Changing a Nanobody One Round at a Time Against a Pseudouridine Synthase

Target, a pseudouridine synthase (possibly one domain of it): MPKLILLNKPFDVLCQFTDGEGRATLADFVDQKGYYPAGRLDRDSEGLVVLTDHGPLQAVIADPKHKLPKTYLVQVEGEVTDEALAQLQQGVILNDGPTLPGDARRIDEPAWLWARDPPVRFRQAIPTSWLELTIREGRNRQVRRMTAATGFPTLRLIRWAVGPWTLEGLDPGAWRFAEAEGMVTGFTKPQRHPHPTHGRPRSSNPRSRSR
Starting binder, a 126-residue nanobody: EVQLLESGGGLVQAGDSLRLSCAASGRTFGIDYMGWFRQAPGKEREFVAAIDLIDGSTYYADSVKGRFTISRDNAKNTVYLQMNSLKPEDTAIYYCAAGHSTGIIDYDNEDYYYYWGQGTQVTVSS

Folding the sequences together gives this model.
């Protein structure tokens, strides 16, 4: 039976299992053989990575044709305006075409939010603010391009949810097993729930060119 | 929103020099690095040079190291690309680009640049 792994990927971790330059990878956090990402995160993004050992399930989760919703928590430079939120909701023009309509709303900084290492850059004269954005596509660095186009560039980006799966109860660098929740039809038996196995948090010494 | 305007392109002979300029205007307070990319006919766009506006570090493609120099004028929100010893292979449309740091920058990866100019043509005849 196909299983999912839900990982809370830290900042500055490559969303792959190998790297020729010794940078931090998923292998530093997930010790389960045969799993691979079903949709990736940028190295400078944090949050939910879904992994699977089953190709058909990977296709369902990752393929943009299925329009699986992805929800992000986004810290932007500046105080995000109602006009910018409306643009994000309606779609923005990017160099590779307009984005699909989505959901966007202003939020407070999540009270449960873990510290990023290194911290987000502080500018004395420029406030930051938070928004929640749900999109149903996954172009290269799409959320970052969208917010920049509205005049509020992304400083910190956390993928909170992919479809029905969330980061709820999952610390940075930790992972757990999850069920596919009916995402792939035609499987012959229910998956037995393995007990959660957390990954070891990555040390605070990632390879990066932080500023 | 940020607007980038390139200037200084033109037709020159092999061995000549040319200086490109890119003026940034609009909401420039969030721009942390700027760079130059180029696209020759029938080729994909490629990295040329970048400068980090926070610490002044510069980065160059191997094909232009020692010939091209990127610099900035903070008072004018302008970056320059000094191109010396030009070769016919340098013929391309040159694009200025700018980005915003999140703590990691891949200076040679165009996906890290969110603002782009319209480009300026450089033609180097033999």
């Amino acid at each position: 039976m196909p299983k999912l792994i839900l990982l809370n990927k830290p900042f500055d971790v490559l969303c792959q299992f190998t790297d020729g330059e010794g940078r931090a990878t998923l292998a530093d956090f997930v010790d389960q053989k045969g799993y691979y990402p079903a949709g990736r995160l940028d190295r400078d993004s944090e949050g939910l990575v879904v992994l699977t050992d089953h190709g058909p399930l990977q296709a369902v989760i990752a393929d943009p044709k299925h329009k699986l919703p992805k929800t992000y928590l986004v810290q932007v430079e500046g105080e995000v305006t109602d006009e910018a939120l409306a643009q994000l909701q309606q779609g923005v023009i990017l160099n590779d075409g307009p984005t699909l309509p989505g959901d966007a709303r202003r939020i407070d900084e999540p009270a449960w939010l873990w510290a990023r290492d290194p911290p987000v850059r502080f500018r004395q004269a420029i406030p930051t603010s938070w928004l929640e954005l749900t999109i149903r596509e996954g172009r290269n660095r799409q959320v970052r391009r969208m917010t920049a186009a509205t005049g509020f560039p992304t400083l910190r980006l956390i993928r909170w949810a992919v479809g029905p799966w969330t980061l709820e109860g999952l610390d940075p660098g930790a992972w757990r097993f999850a069920e596919a929740e009916g995402m792939v039809t035609g499987f012959t038996k229910p998956q037995r729930h393995p007990h959660p196995t957390h990954g070891r948090p990555r040390s605070s010494n990632p390879r990066s060119r932080s500023r | 929103e940020v607007q980038l305007l390139e200037s200084g392109g033109g037709l020159v002979q092999a061995g000549d020099s040319l200086r490109l300029s890119c003026a940034a205007s609009g909401r420039t307070f969030g721009i942390d690095y700027m760079g130059w990319f180029r696209q020759a006919p029938g080729k994909e766009r490629e990295f040329v040079a970048a400068i980090d506006l926070i610490d002044g570090s510069t980065y160059y493609a191997d094909s232009v190291k020692g010939r091209f120099t990127i610099s900035r004028d903070n008072a004018k929100n302008t970056v320059y690309l000094q191109m010396n010893s030009l070769k016919p292979e340098d013929t391309a449309i040159y694009y200025c680009a700018a980005g915003h740091s999140t703590g990691i920058i891949d200076y040679d990866n165009e996906d890290y640049y969110y603002y782009w100019g319209q480009g300026t043509q450089v033609t180097v005849s033999s």

Pseudouridine synthases convert uridine in RNA to pseudouridine. The nanobody meets this one on a surface rich in arginine: R43, R116, R121, R123, R141, R144 and R145 all lie at the site. Among them are the acidic D12, D44 and E77, the polar N140, and less polar residues such as F11, I126, A148, P153 and L155. Residues are numbered sequentially along each chain, so the nanobody numbers do not follow an antibody scheme.

In the starting model, CDR1 and CDR3 make the steady contacts. In CDR1, the side chain of R27 hydrogen-bonds to the backbone of target G151, F29 packs against I126, and D32 forms salt bridges with R121 and R123. In CDR3, H100 packs on P153, T102 reaches D44, R116 and L155, and I104 sits against F11, D12, R43 and D44. Further along, D106 pairs with R43, D111 and Y112 meet R141, Y114 covers R141, R144, R145 and A148, and Y115 rests on A148.

Each round changes one or two residues of the parent, the best design so far, and a mutation is kept only if the new design ranks above that parent. Both the structures and the verdicts are computed by a structure prediction model; nothing here has been measured in an assay.

Round 1. The mutations are D55E in CDR2 and Y112R in CDR3. D55 has no lasting contact with the target, while Y112 lays its aromatic ring against target R141. The double mutant is predicted to bind far more weakly, and the parent stays as it was. The model no longer places either new side chain reliably. One plausible reason is that R112 brings a positive charge towards the positive R141 and gives up the aromatic ring, but with D55E present the blame cannot be assigned with certainty.

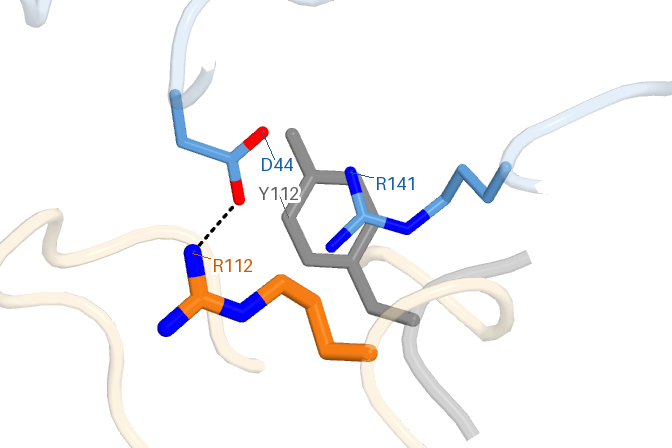
Y112R with target residues D44 and R141; the old side chain is gray, the new one orange and the target's residues blue. The close-ups each come from a single predicted structure, whose polar contacts are dashed; the text follows the consensus of the predictions, so the two can differ.

Round 2. Next come D32E in CDR1 and D111S in CDR3. D32 makes salt bridges with target R121 and R123, and D111 uses its backbone to hydrogen-bond with R141. This pair ranks worse than the parent and is dropped. Yet the modelled contacts look fuller: E32 keeps both salt bridges and adds one to R207, S111 reaches N140 as well as R141, and the binder's Y107 now packs on R209. The contacts therefore do not explain the result, and the two mutations cannot be separated.

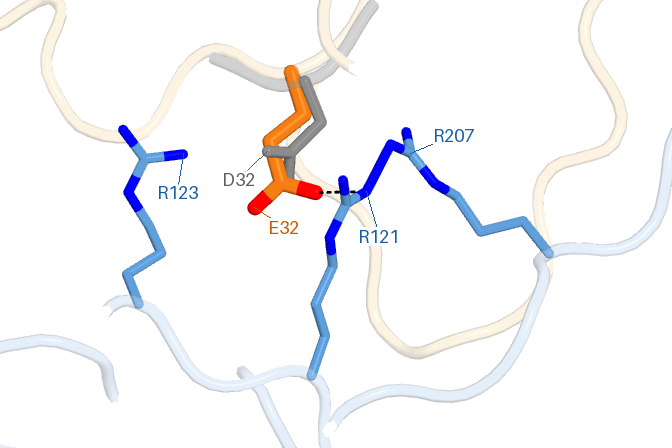
D32E with target residues R121, R123 and R207.

Round 3. Two CDR3 mutations are tried together, T102V and D111Q. T102 hydrogen-bonds to target D44, makes a backbone hydrogen bond to R116 and packs on L155; D111 still offers its backbone to R141. Computed binding goes down by a large margin, so the parent is unchanged. Neither new residue has a dependable position in the model. Valine is close to threonine in size but has no hydroxyl, so losing the polar link to D44 may contribute, though D111Q could share the blame.

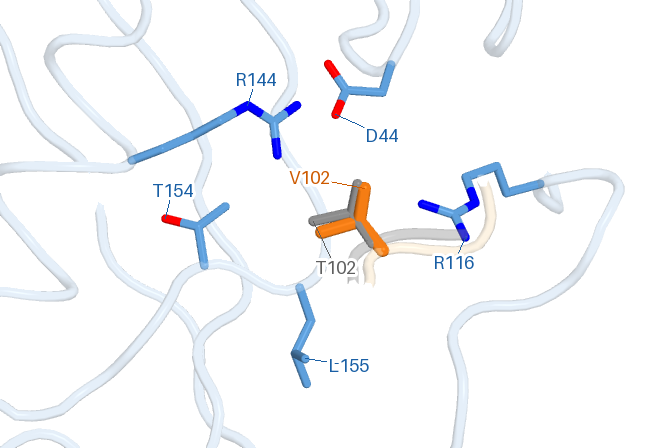
T102V with target residues D44, R116, R144, T154 and L155.

Round 4. A single mutation, Y59Q, falls in CDR2. Y59 has no steady contact with the target in the parent. The mutant ranks about level with the parent, which is not enough to replace it. Q59 also finds no lasting partner, and the one recorded difference lies elsewhere, where T102 no longer packs on L155. The small effect is in keeping with a side chain that was contributing little at the interface.

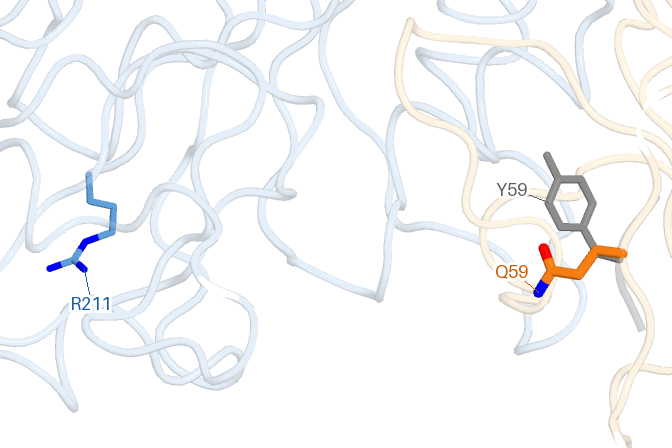
Y59Q with target residue R211.

Round 5. G103Y and Y112L are both in CDR3. G103 only grazes target F11, R116 and R209, and Y112 packs on R141. Together they are predicted to destabilize the complex strongly, and the parent stands. The model gives no trustworthy placement for Y103 or L112. A bulky tyrosine where there was no side chain may crowd the loop, and leucine cannot offer R141 an aromatic face; the round does not say which matters more.

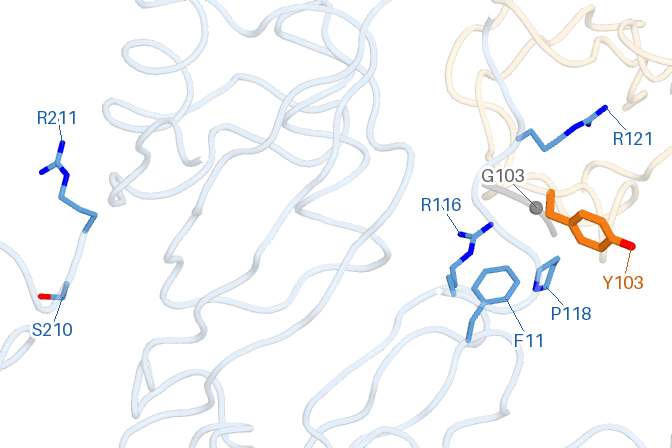
G103Y with target residues F11, R116, P118, R121, S210 and R211.

Round 6. Y112W, in CDR3, changes one aromatic residue for a larger one. Y112 starts from its packing against target R141. The mutant ranks better than the parent, so Y112W is carried forward. W112 keeps its contact with R141 and also packs on D44, while the salt bridge between the binder's D106 and target R43 disappears. The wider aromatic surface of tryptophan is a likely source of the gain, one that apparently outweighs the lost salt bridge.

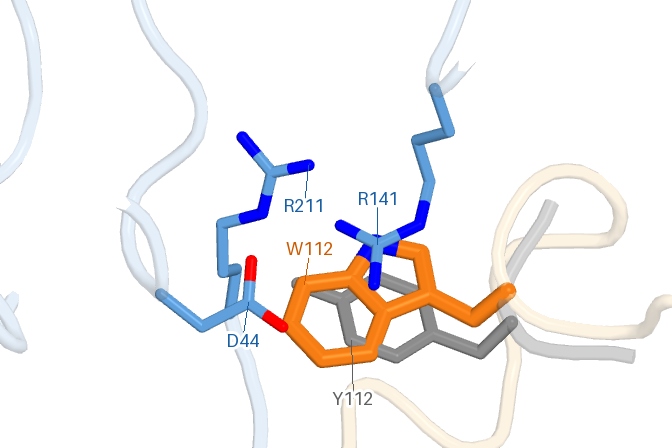
Y112W with target residues D44, R141 and R211.

Round 7. On the W112 parent, I105L and D111E are introduced, both in CDR3. I105 has no steady target contact; D111 now hydrogen-bonds to target N140 and packs against it. The double mutant is predicted to bind more weakly, and the parent is kept. E111 retains the same two contacts with N140, and L105 remains without a partner. Nothing in the listed contacts accounts for the drop.

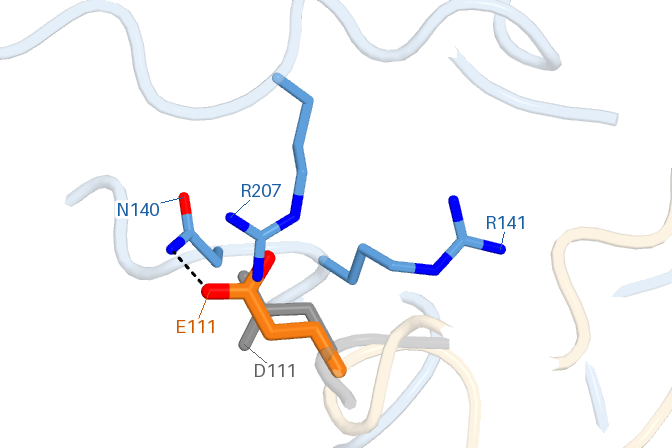
D111E with target residues N140, R141 and R207.

Round 8. Y115M, near the end of CDR3, is made alone. Y115 touches target A148 only lightly in this parent. The mutant ranks worse and is not kept. M115 has no lasting contact, and the nanobody settles in a somewhat different pose. Methionine is flexible and lacks tyrosine's ring, which may make it a poorer anchor here, although the shift in pose blurs any single cause.

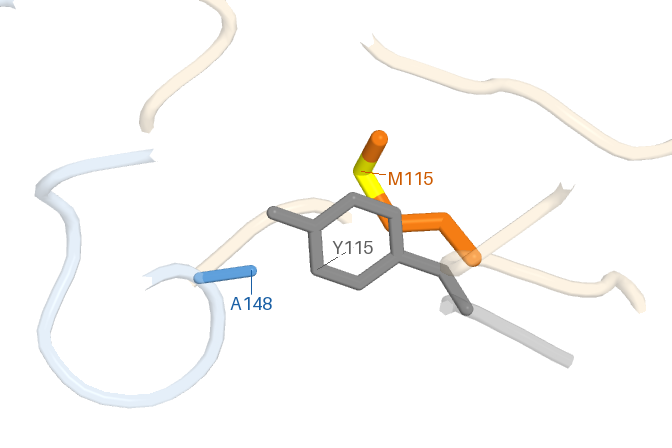
Y115M with target residue A148.

Round 9. T102I is also made alone. T102 again links to D44 through a hydrogen bond, to R116 through its backbone, and to L155 by packing. Computed binding falls sharply, and the parent remains. The model cannot place I102 with confidence. Isoleucine supplies greasy bulk but no hydroxyl, so the loss of polar contact with D44 is a reasonable explanation, and this time no second mutation clouds it.

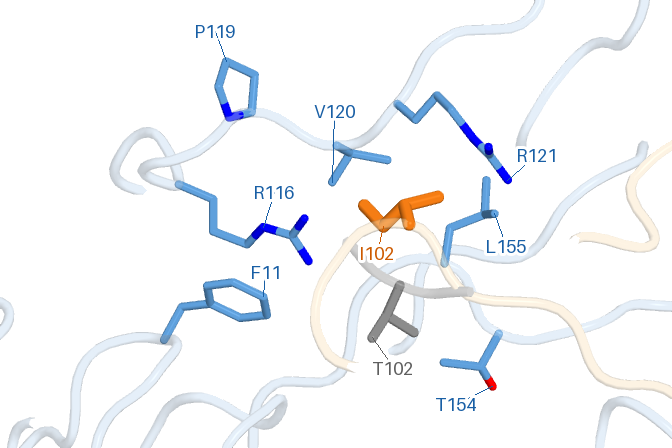
T102I with target residues F11, R116, P119, V120, R121, T154 and L155.

Round 10. G30T in CDR1 is paired with H100V in CDR3. G30 lies close to target E77 and R123 but makes little of either, and H100 packs on P153. The pair is predicted to stabilize the complex, so both mutations join Y112W in the parent. T30 packs on E77 and P153, and its backbone hydrogen-bonds to R121; V100 holds on to P153. Elsewhere, F29 gains a backbone hydrogen bond to R123, and T102 packs on D44 instead of L155. The extra surface of T30 is a likely help, but the share owed to each mutation is unknown.

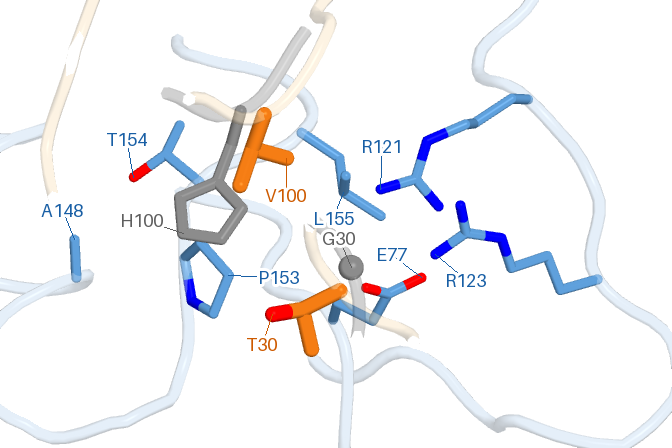
G30T and H100V with target residues E77, R121, R123, A148, P153, T154 and L155.

Round 11. W112V and Y115H alter two aromatic positions in CDR3. W112 packs on target D44 and R141, and Y115 packs on A148. The double mutant ranks far worse, so the parent is retained. V112 keeps only a faint touch on R141 and H115 a faint one on A148; the pose moves, T30 loses its backbone bond to R121, and D111 picks up packing on R141. Valine's small, non-aromatic side chain probably covers too little of the surface W112 did, with Y115H a possible accomplice.

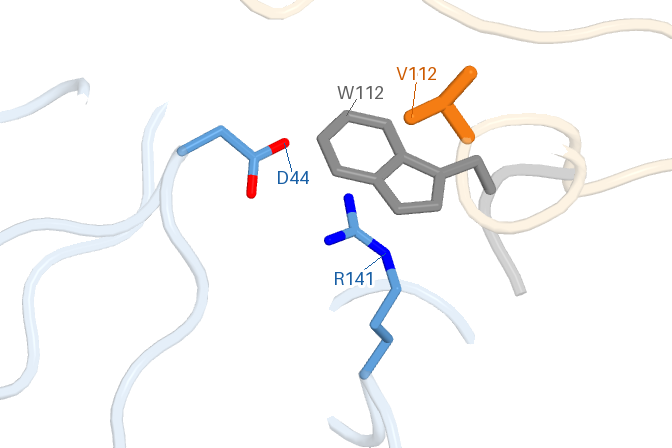
W112V with target residues D44 and R141.

Round 12. I54D in CDR2 is combined with Y115M in CDR3. I54 has no steady contact with the target, and Y115 packs on A148. This design comes out about even with the parent and does not displace it. D54 still has no partner, M115 trades A148 for a slight touch on P153, and T30's backbone bond to R121 is lost. Y115M ranked worse by itself on the earlier parent, so its cost may depend on the surrounding sequence; the contacts do not show why.

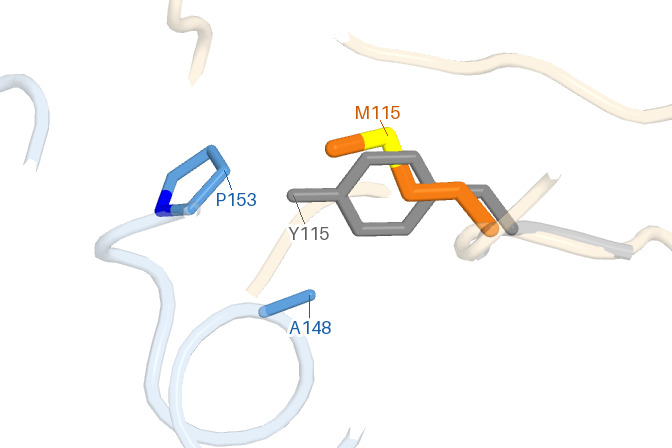
Y115M with target residues A148 and P153.

Round 13. I105V trims a CDR3 side chain that makes no steady target contact. The predicted strength is essentially unchanged, and the parent is kept. V105 likewise stays out of contact, while its neighbors rearrange: T102 packs on L155 rather than D44, D111 packs on N140, and T30 no longer bonds to R121. One hydrophobic residue replacing another away from the target would be expected to matter little.

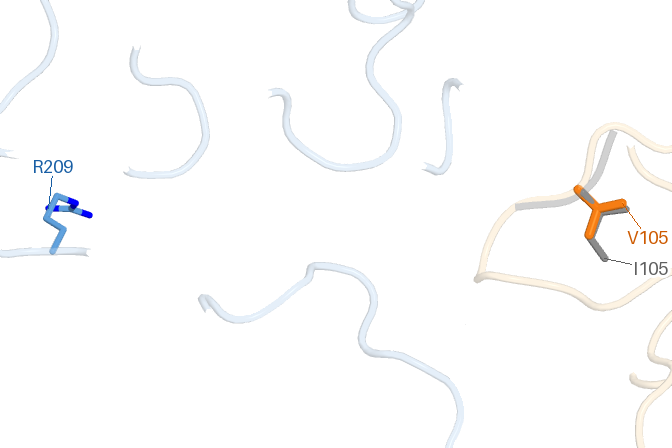
I105V with target residue R209.

Round 14. G103A and Y115R are tested together in CDR3. G103 brushes target F11 and R116, and Y115 packs on A148. The pair is predicted to bind much more weakly, leaving the parent in place. A103 still only brushes F11 and R116, now with P118, whereas R115 has no steady contact. The pose shifts, and both T30's bond to R121 and T102's packing on D44 are lost. Another positive charge on an arginine-rich surface is a likely problem, but G103A may add to it.

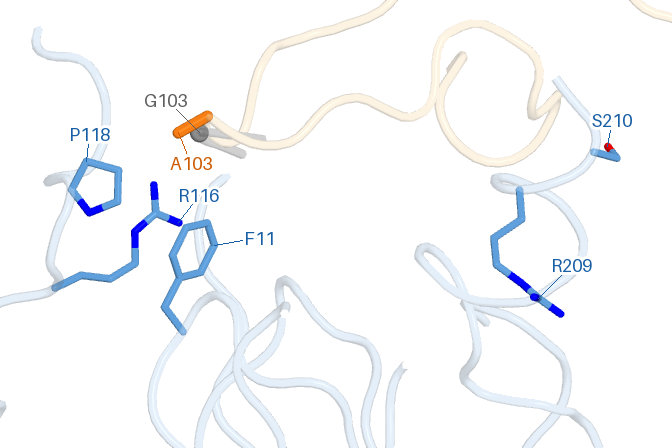
G103A with target residues F11, R116, P118, R209 and S210.

Round 15. I54R puts a long, positively charged side chain in CDR2, where I54 makes no steady contact. The mutant ranks about the same as the parent, which is retained. R54 does not settle on a target residue either. Position 54 seems to lie far enough from the working contacts for even a change of charge to pass with little effect.

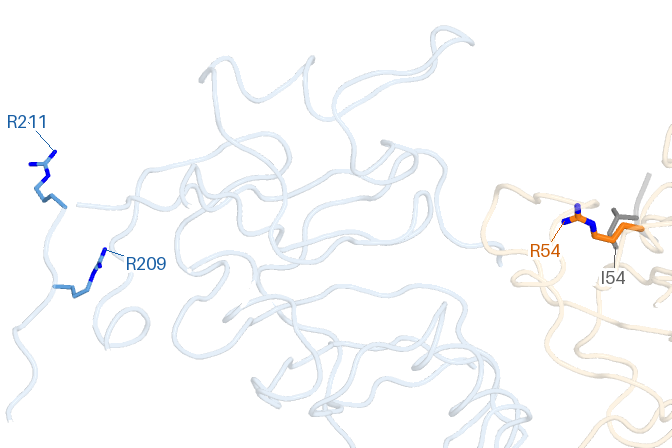
I54R with target residues R209 and R211.

Round 16. D32Y replaces the CDR1 aspartate that forms salt bridges with target R121 and R123. Computed binding drops severely, and the parent is unchanged. Y32 has no reliable placement in the model. Tyrosine is neutral at this pH range and cannot balance the two arginines, which offers a simple explanation.

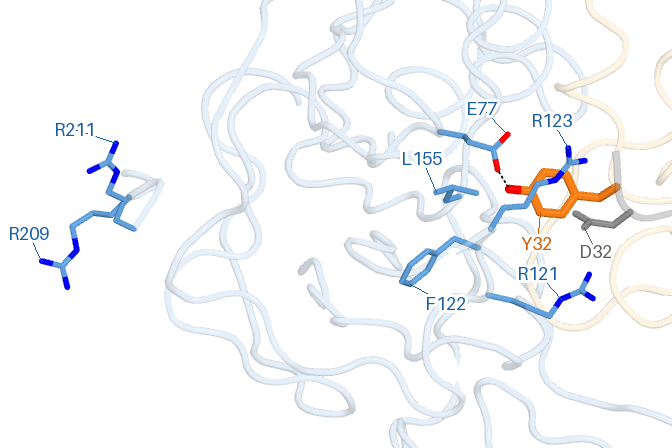
D32Y with target residues E77, R121, F122, R123, L155, R209 and R211.

The best design overall is therefore the starting nanobody with G30T, H100V and Y112W. It is predicted to bind more tightly than the start, with moderate confidence in its modelled interface.

Final binder: EVQLLESGGGLVQAGDSLRLSCAASGRTFTIDYMGWFRQAPGKEREFVAAIDLIDGSTYYADSVKGRFTISRDNAKNTVYLQMNSLKPEDTAIYYCAAGVSTGIIDYDNEDWYYYWGQGTQVTVSS

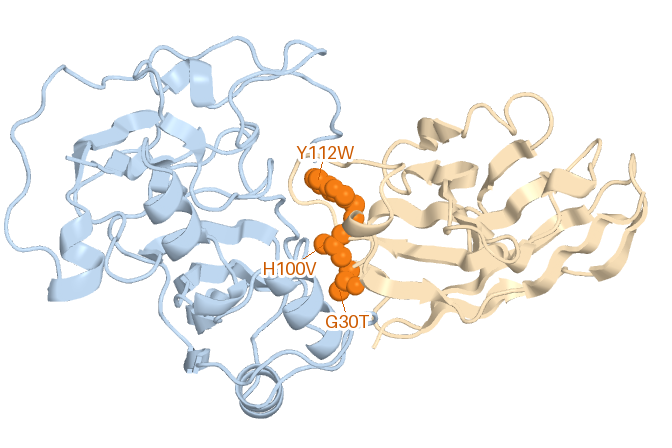
The whole final complex, with the target pale blue, the binder pale orange and the side chains that differ from the start shown as orange spheres.

What does this target want from a binder? Facing R121 and R123, the predictions favor an acidic residue at position 32. Aspartate is the best choice seen; glutamate keeps the salt bridges but was tried only alongside D111S, in a pair that ranked worse, and neutral tyrosine fares very badly. At 102 they favor threonine, small and able to hydrogen-bond to D44. Isoleucine alone is strongly unfavorable there, and valine was part of an equally poor pair.

Position 112 calls for a broad aromatic side chain against R141 and D44. Tryptophan ranks above tyrosine, while arginine, leucine and valine all appear in strongly weakened designs, each with a second mutation. Tyrosine remains the safer choice at 115: methionine gives mixed results, and histidine and arginine occur only in poor pairs. Threonine at 30 and valine at 100 are favored as a pair, near E77 and P153, without proof that both are needed.

Glycine at 103 and aspartate at 111 are best left alone, though every test of them was paired. Positions 54, 59 and 105 make no steady contact and tolerate some changes, so they offer little predicted gain. Above all, the predictions advise against adding positive charge where the binder meets this arginine-rich surface, and against giving up the acidic, hydroxyl and aromatic contacts that hold it there.